User: The target is a GFA family protein from Pseudomonadota: MQRTARCHCGNLTVECRGEPVNVFMCHCEMCQRRTGTAFNLGAWFPQGDVKISGPRKSYQRSGELGAQWTFQFCPNCGTSVCWTLESVFPDQVGVAVGCFADPGFPAPTLSFYGARRHAWLTQPAATPSHLGTLGSELE

The starting nanobody, numbered sequentially, is: DVQLQASGGGSVQAGGSLRLSCVASQNILRFFNMGWYRQVPGSQRERVALIGPTGAHYAGSVEGRFTISRDNAKNSIYLQMNNLKPEDSAVYYCRANDWGSYWGQGTQVTVSS

This is the structural model for those sequences.
Amino acid sequence: MQRTARCHCGNLTVECRGEPVNVFMCHCEMCQRRTGTAFNLGAWFPQGDVKISGPRKSYQRSGELGAQWTFQFCPNCGTSVCWTLESVFPDQVGVAVGCFADPGFPAPTLSFYGARRHAWLTQPAATPSHLGTLGSELE
Amino acid sequence: DVQLQASGGGSVQAGGSLRLSCVASQNILRFFNMGWYRQVPGSQRERVALIGPTGAHYAGSVEGRFTISRDNAKNSIYLQMNNLKPEDSAVYYCRANDWGSYWGQGTQVTVSS
């Protein structure tokens, strides 16, 4: 199976082979600001199963625990399509689930920064929800 | 601290099968993924298979022959290796990832022609 994520204008594409390894929700402030929505819905794939094509620019920032995130976005339309966390997961690529525009995409199995979750937002049943990052207290 | 215990290696003839097991000391639902890697002397470790809550991925050289699976209740992952070839001989390691990386001790797989 192969799925393709696309930016808004279609110039930046990310082809993904196979099912995602993990699908997650993140409610942290930076994910809300980056996506312009109530949370980030992301999926991790092994780097060897991902092909990125088209023009892109990068934005780098430090996250929790000093990890270096690199986010890639389309210079024409601005859509942030994928990211890496090379200092921690050098062999994986994160992809924005909304860029697949596929309602059949697998549901999230983990949720982070629940303390920052919008109060009106509910999650799929049986999704473990952490108040912060991995290993933090469950809601 | 996370500890991973890999087992199930051994010697088989080409065409044979083996099943590797890896038991984690903690609830595996905490990890983004777990997987199997292998290493021959003088080479870097290579990913053989990776599994998370939503899917599994395989190296091209083992696709169709190896199956990774996960048992959340037993905090374990497994690698079923069928139709083994001499080039599958290696030390096999299990790995788990949260924001860190944790490795089990290796288990030797030897496939004779």
């Amino acid at each position: 199976m192969q799925r393709t994520a696309r930016c808004h204008c279609g110039n930046l594409t990310v082809e993904c082979r196979g099912e995602p390894v993990n699908v997650f929700m993140c409610h942290c402030e930076m994910c809300q600001r980056r996506t312009g929505t109530a949370f980030n819905l992301g999926a991790w794939f092994p780097q060897g199963d991902v092909k990125i094509s088209g023009p892109r620019k990068s934005y780098q920032r430090s996250g929790e625990l000093g990890a270096q995130w690199t986010f890639q976005f389309c210079p024409n339309c601005g859509t942030s399509v994928c990211w890496t966390l090379e200092s921690v997961f050098p062999d994986q690529v994160g992809v924005a689930v909304g860029c697949f525009a596929d309602p059949g995409f697998p549901a999230p199995t983990l949720s982070f920064y629940g303390a920052r979750r919008h109060a009106w937002l509910t999650q799929p049943a049986a999704t473990p929800s952490h108040l912060g990052t991995l290993g933090s207290e469950l809601e | 601290d996370v500890q991973l215990q890999a087992s199930g290696g051994g010697s088989v003839q080409a065409g044979g099968s083996l099943r590797l097991s890896c038991v984690a000391s903690q609830n595996i639902l905490r990890f983004f993924n777990m997987g199997w890697y292998r290493q021959v002397p003088g080479s870097q470790r290579e990913r053989v298979a990776l599994i998370g809550p939503t899917g599994a991925h395989y190296a091209g050289s083992v696709e169709g022959r190896f199956t990774i699976s996960r048992d959340n209740a037993k905090n374990s992952i497994y690698l079923q290796m069928n139709n083994l070839k001499p080039e599958d001989s290696a030390v096999y390691y299990c790995r788990a990832n949260d924001w860190g990386s944790y490795w089990g001790q290796g288990t030797q797989v030897t496939v004779s022609s």

Reply: All structures and binding outcomes here are computed predictions, not measurements.

User: Does binding survive G52S, in the binder's CDR2, intact?

Reply: No, it is predicted to weaken. Serine adds a small polar side chain where glycine has none, but neither design docks reliably, so contacts cannot explain the drop. The starting sequence remains the baseline.

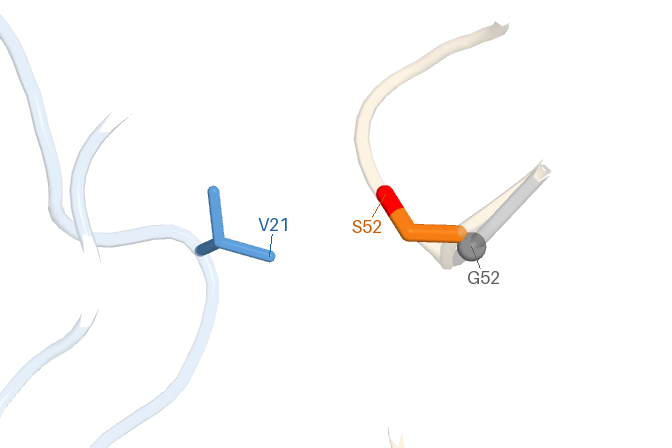
G52S near target V21, with the old binder laid onto the new pose; the old side chain is gray, the new one orange and the target blue. Throughout, dashed lines are the polar contacts of just the one model drawn; the text follows the consensus of the predictions, so the two can differ.

User: How does binding shift, if at all, with H57K, also in CDR2?

Reply: It shifts downward in the prediction. Lysine brings a flexible, positively charged side chain, but with both poses uncertain I cannot say what it meets. The baseline stays.

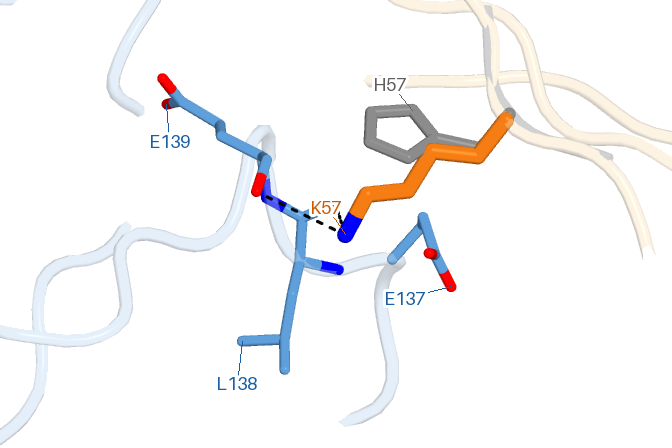
H57K with target E137, L138 and E139, the old binder laid onto the new pose.

User: I'm considering the R30P variant, in CDR1. Does it bind better or worse than the baseline?

Reply: Worse; predicted binding drops. Proline removes a charge and constrains the backbone, though again there is no trustworthy pose to interpret. R30 stays.

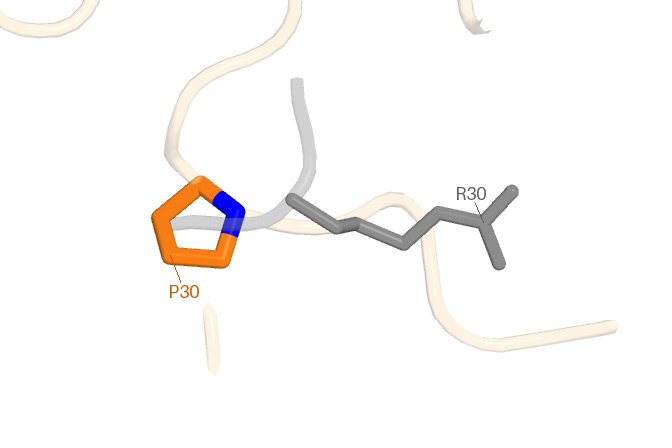
R30P, with no target residue close enough to draw.

User: With P53F in CDR2, would the binder hold the target more firmly?

Reply: Yes, more firmly, as modelled, and a credible pose emerges. The backbone of binder F53 hydrogen bonds to target N22 and to the backbone of V21, while its ring rests against L110. Replacing proline probably helps the loop pair with that target strand, and it adds a nonpolar surface for the leucine. This design becomes the baseline.

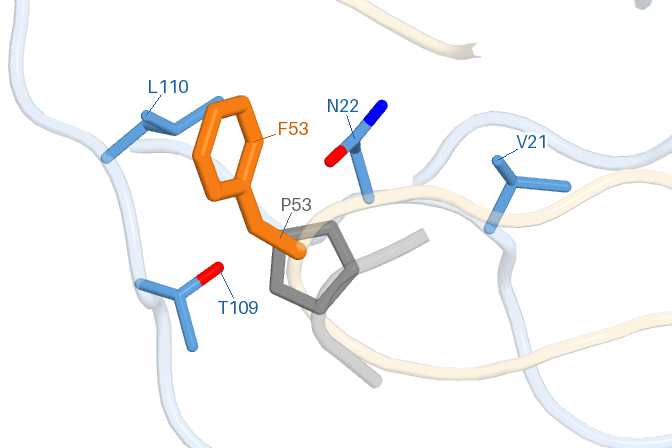
P53F with target V21, N22, T109 and L110.

User: Does G52N cost us anything in binding?

Reply: Yes, a great deal of predicted binding is lost. Binder G52 only grazes target V21 and N22, and with asparagine the pose is no longer dependable. There may be no room for a side chain so close to the strand. Glycine stays.

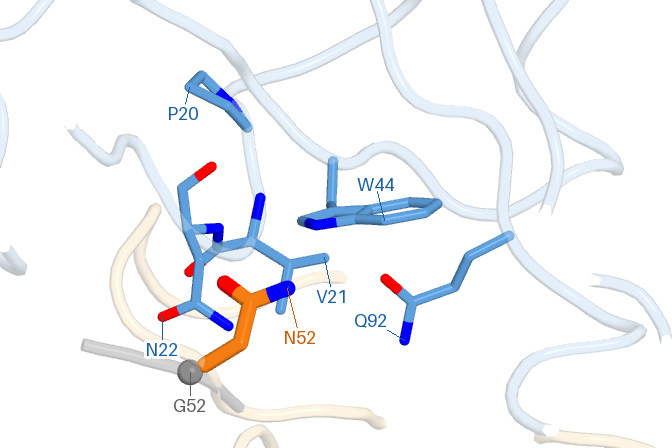
G52N laid onto the earlier design's pose, with target P20, V21, N22, W44 and Q92.

User: Give me a call on N33Q, in CDR1: keep, cut, or indifferent?

Reply: Indifferent; computed binding is about flat. Binder N33 just brushes target V21, N22, F89 and Q92, whereas the longer glutamine lies against F89 and hydrogen bonds to Q92. Binder F53 also gains target T109, but binder L50 loses V21, so the changes may cancel. The baseline keeps N33.

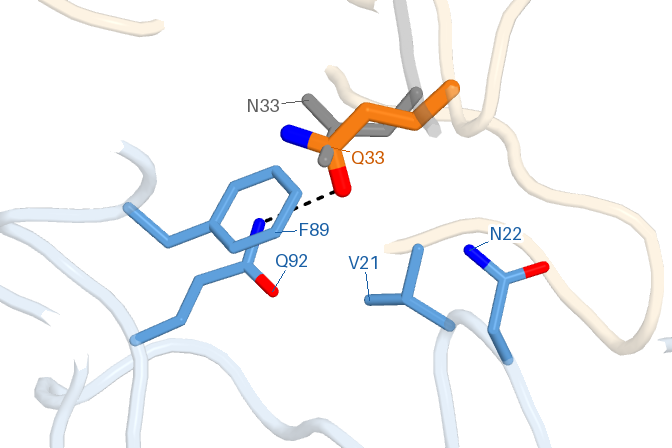
N33Q with target V21, N22, F89 and Q92.

User: Does binding come through L50F, in CDR2, intact?

Reply: No, it is predicted to weaken sharply. Binder L50 sits against target V21, and with phenylalanine no reliable pose remains. Both are hydrophobic, so the likely trouble is the size and shape of the ring. Leucine stays.

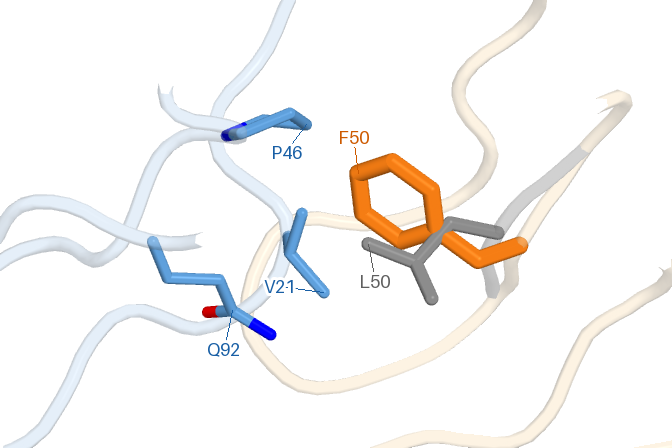
L50F laid onto the earlier design's pose, with target V21, P46 and Q92.

User: Can you tell me how binding shifts with G100V, in CDR3?

Reply: It hardly shifts in the prediction. Neither glycine nor valine makes lasting contact with the target. Elsewhere, binder G55 gains a backbone hydrogen bond with target V21, while binder E63 loses its salt bridge to target R17. The replacement is not carried forward.

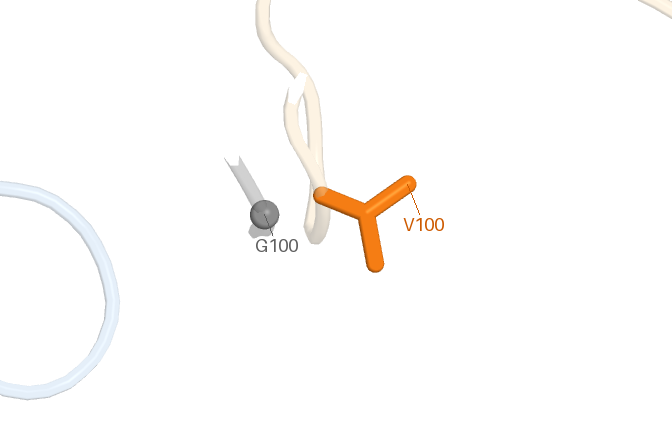
G100V, with no target residue near enough to show.

User: Suppose I order L29D, in CDR1. Does it bind better or worse than the baseline?

Reply: Much better; predicted binding improves greatly. Leucine and aspartate both only skim target L134, so direct contact does not explain it. Nearby, binder F32 now settles against target F24 and V88, and binder N33 hydrogen bonds to the V88 backbone. Perhaps a charged residue at this position favors a loop shape that presents those neighbors better. This is the new baseline.

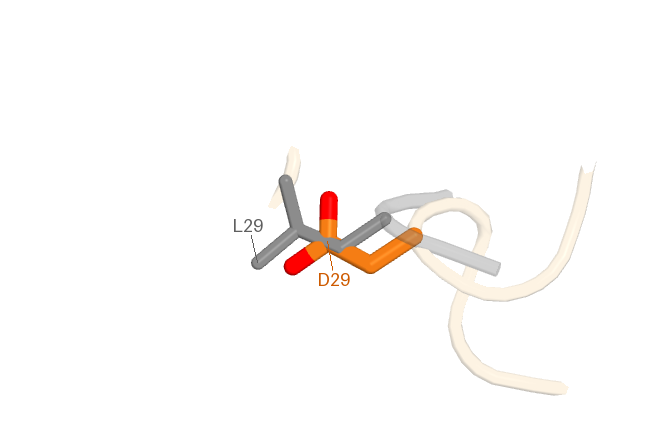
L29D, with no target residue within drawing range.

User: Would W99Q, in CDR3, give a firmer hold on the target?

Reply: No, the modelled hold is less firm. Binder W99 spreads across target L65, A67, L85, V88 and T133, and hydrogen bonds to T133. Glutamine keeps that bond and the L65 contact but gives up the rest, while binder H57 picks up target G18. This largely nonpolar patch seems to need the broad ring, so W99 stays.

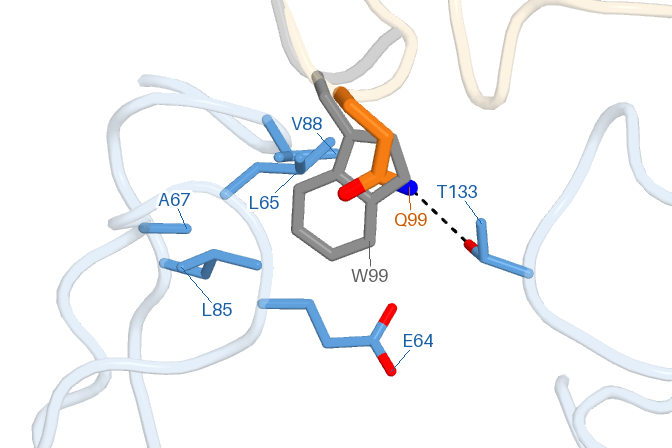
W99Q with target E64, L65, A67, L85, V88 and T133.

User: Is there a binding cost to H57L?

Reply: Yes, a large predicted loss. Binder H57 hydrogen bonds to target D49 and the E19 backbone, and leans on V21 and P46. Leucine touches P46 and Q92, but its side chain cannot hydrogen bond. The pose moves, with binder L50 losing target V21 and Q92, and binder T54 losing P20. The polar contacts probably help anchor the loop. The baseline is unchanged.

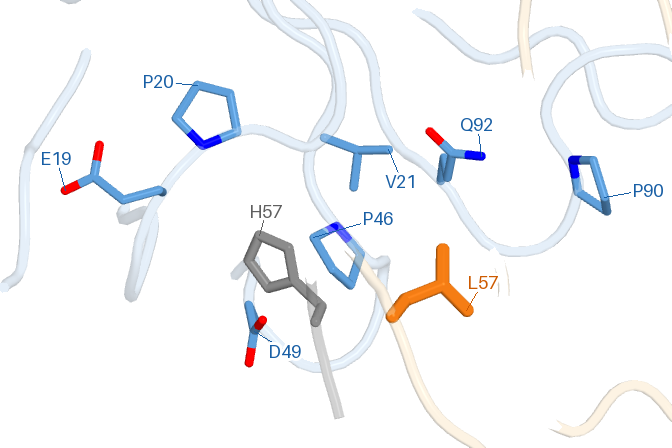
H57L with target E19, P20, V21, P46, D49, P90 and Q92.

User: What is your call on H57K in the current baseline: keep, cut, or indifferent?

Reply: Keep; predicted binding improves. Lysine retains histidine's contacts with target V21, P46 and the E19 backbone, adds a hydrogen bond to the R17 backbone, and forms a salt bridge with D49. Binder T54 loses target P20, yet this design becomes the baseline. The same replacement fares worse in the starting sequence, which suggests that lysine pays off only once the binder is seated with D49 in reach.

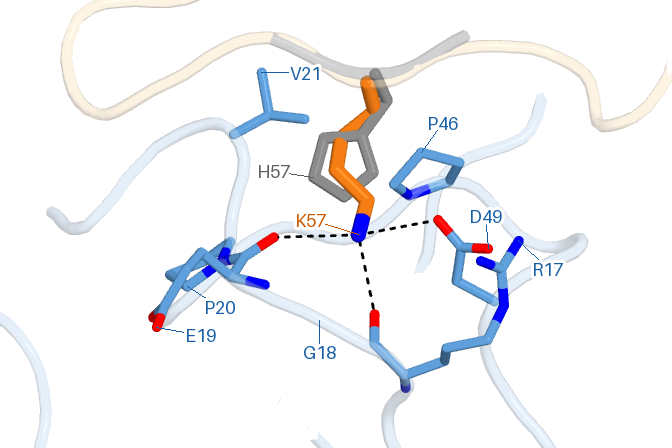
H57K with target R17, G18, E19, P20, V21, P46 and D49.

User: Does binding survive N97F, in CDR3, intact?

Reply: No, it weakens greatly in the prediction. Binder N97 fits against target V88 and P90, while phenylalanine keeps only P90. Binder N33 and framework R47 lose their hydrogen bonds to the backbone of target V88 and P90, respectively, and binder F53 leaves F24. New contacts from binder N33, F53 and T54 to target Q92, T109 and P20 do not compensate. The bulky ring may push this target loop away. N97 stays.

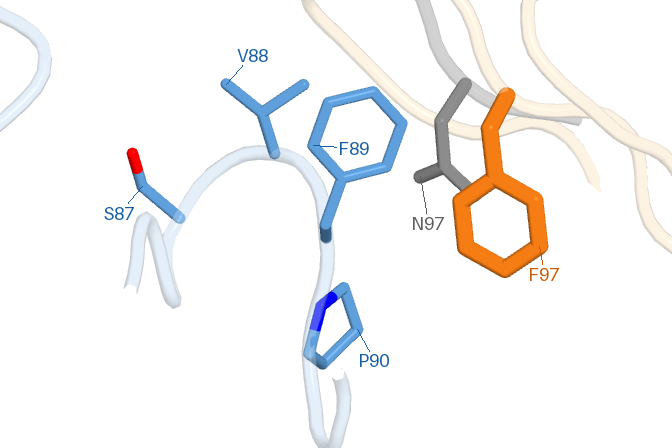
N97F with target S87, V88, F89 and P90.

User: Which way, if any, does binding shift with F32V, in CDR1?

Reply: Steeply downward, as computed. Binder F32 nestles among target F24, V88, F89, F112 and L134. Valine keeps the backbone hydrogen bond to N22 but loses V88 and F112, apparently too small to fill this hydrophobic cluster. Binder N33 and R47 again lose their bonds to the target backbone, and L50 loses target Q92, although binder N33, F53 and T54 gain target N22, T109 and P20. The baseline keeps F32.

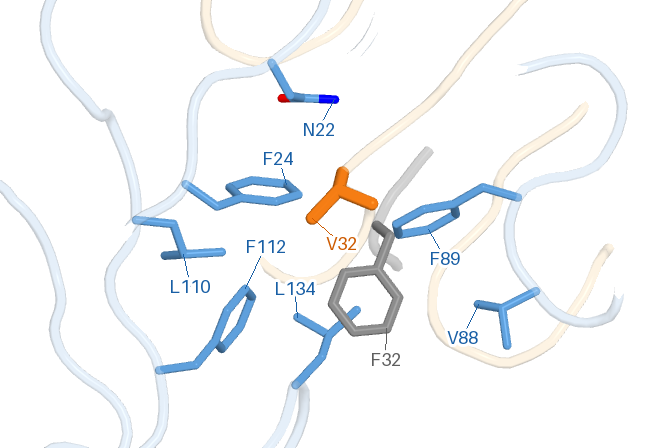
F32V with target N22, F24, V88, F89, L110, F112 and L134.

User: I'm weighing the G52L variant. Is it better or worse than the baseline?

Reply: Far worse; predicted binding drops heavily. Glycine sits lightly beside target V21 and N22, while leucine leaves no convincing pose. Serine, asparagine and leucine all do worse here despite their different chemistry, which points to a need for glycine's small size or backbone freedom.

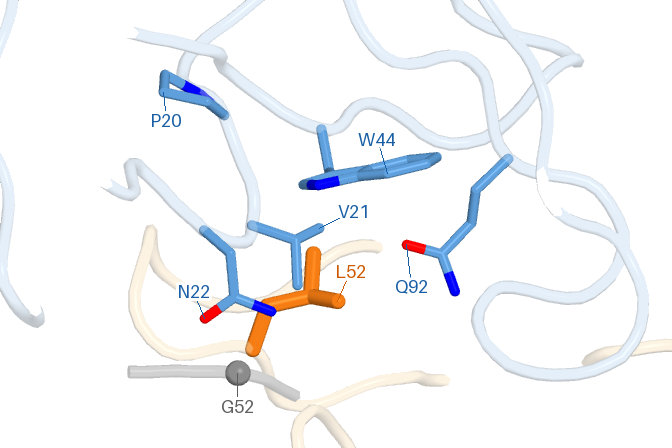
G52L laid onto the earlier design's pose, with target P20, V21, N22, W44 and Q92.

User: Which design is best overall, and what does this target want?

Reply: The best carries L29D, P53F and H57K. It has a confidently modelled interface and is predicted to bind far better than the start.

Its sequence is: DVQLQASGGGSVQAGGSLRLSCVASQNIDRFFNMGWYRQVPGSQRERVALIGFTGAKYAGSVEGRFTISRDNAKNSIYLQMNNLKPEDSAVYYCRANDWGSYWGQGTQVTVSS

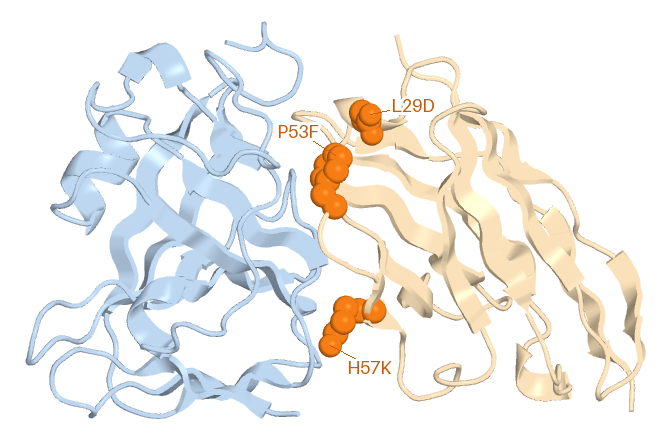
The whole final complex, with the target pale blue, the binder pale orange and side chains that differ from the start as orange spheres.

The predictions favor a CDR2 whose backbone, at binder F53, T54 and G55, hydrogen bonds along the target strand from V21 to V23. That arrangement prefers glycine at binder position 52, leucine at 50, and a lysine at 57 that reaches target D49.

They also favor aromatic side chains on the target's nonpolar patches: binder F32 among F24, V88, F89 and F112, binder F53 against F24 and L110, and binder W99 across L65, A67, L85 and V88. The target loop from V88 to D91 is held by backbone hydrogen bonds from binder N33 and R47, with R95 and a compact N97 alongside. Aspartate is preferred to leucine at binder position 29, probably for an indirect reason.

In the binder, the predictions argue against a side chain at 52, a bulky ring at 50 or 97, a purely nonpolar residue at 57, and shrinking the aromatics at 32 or 99.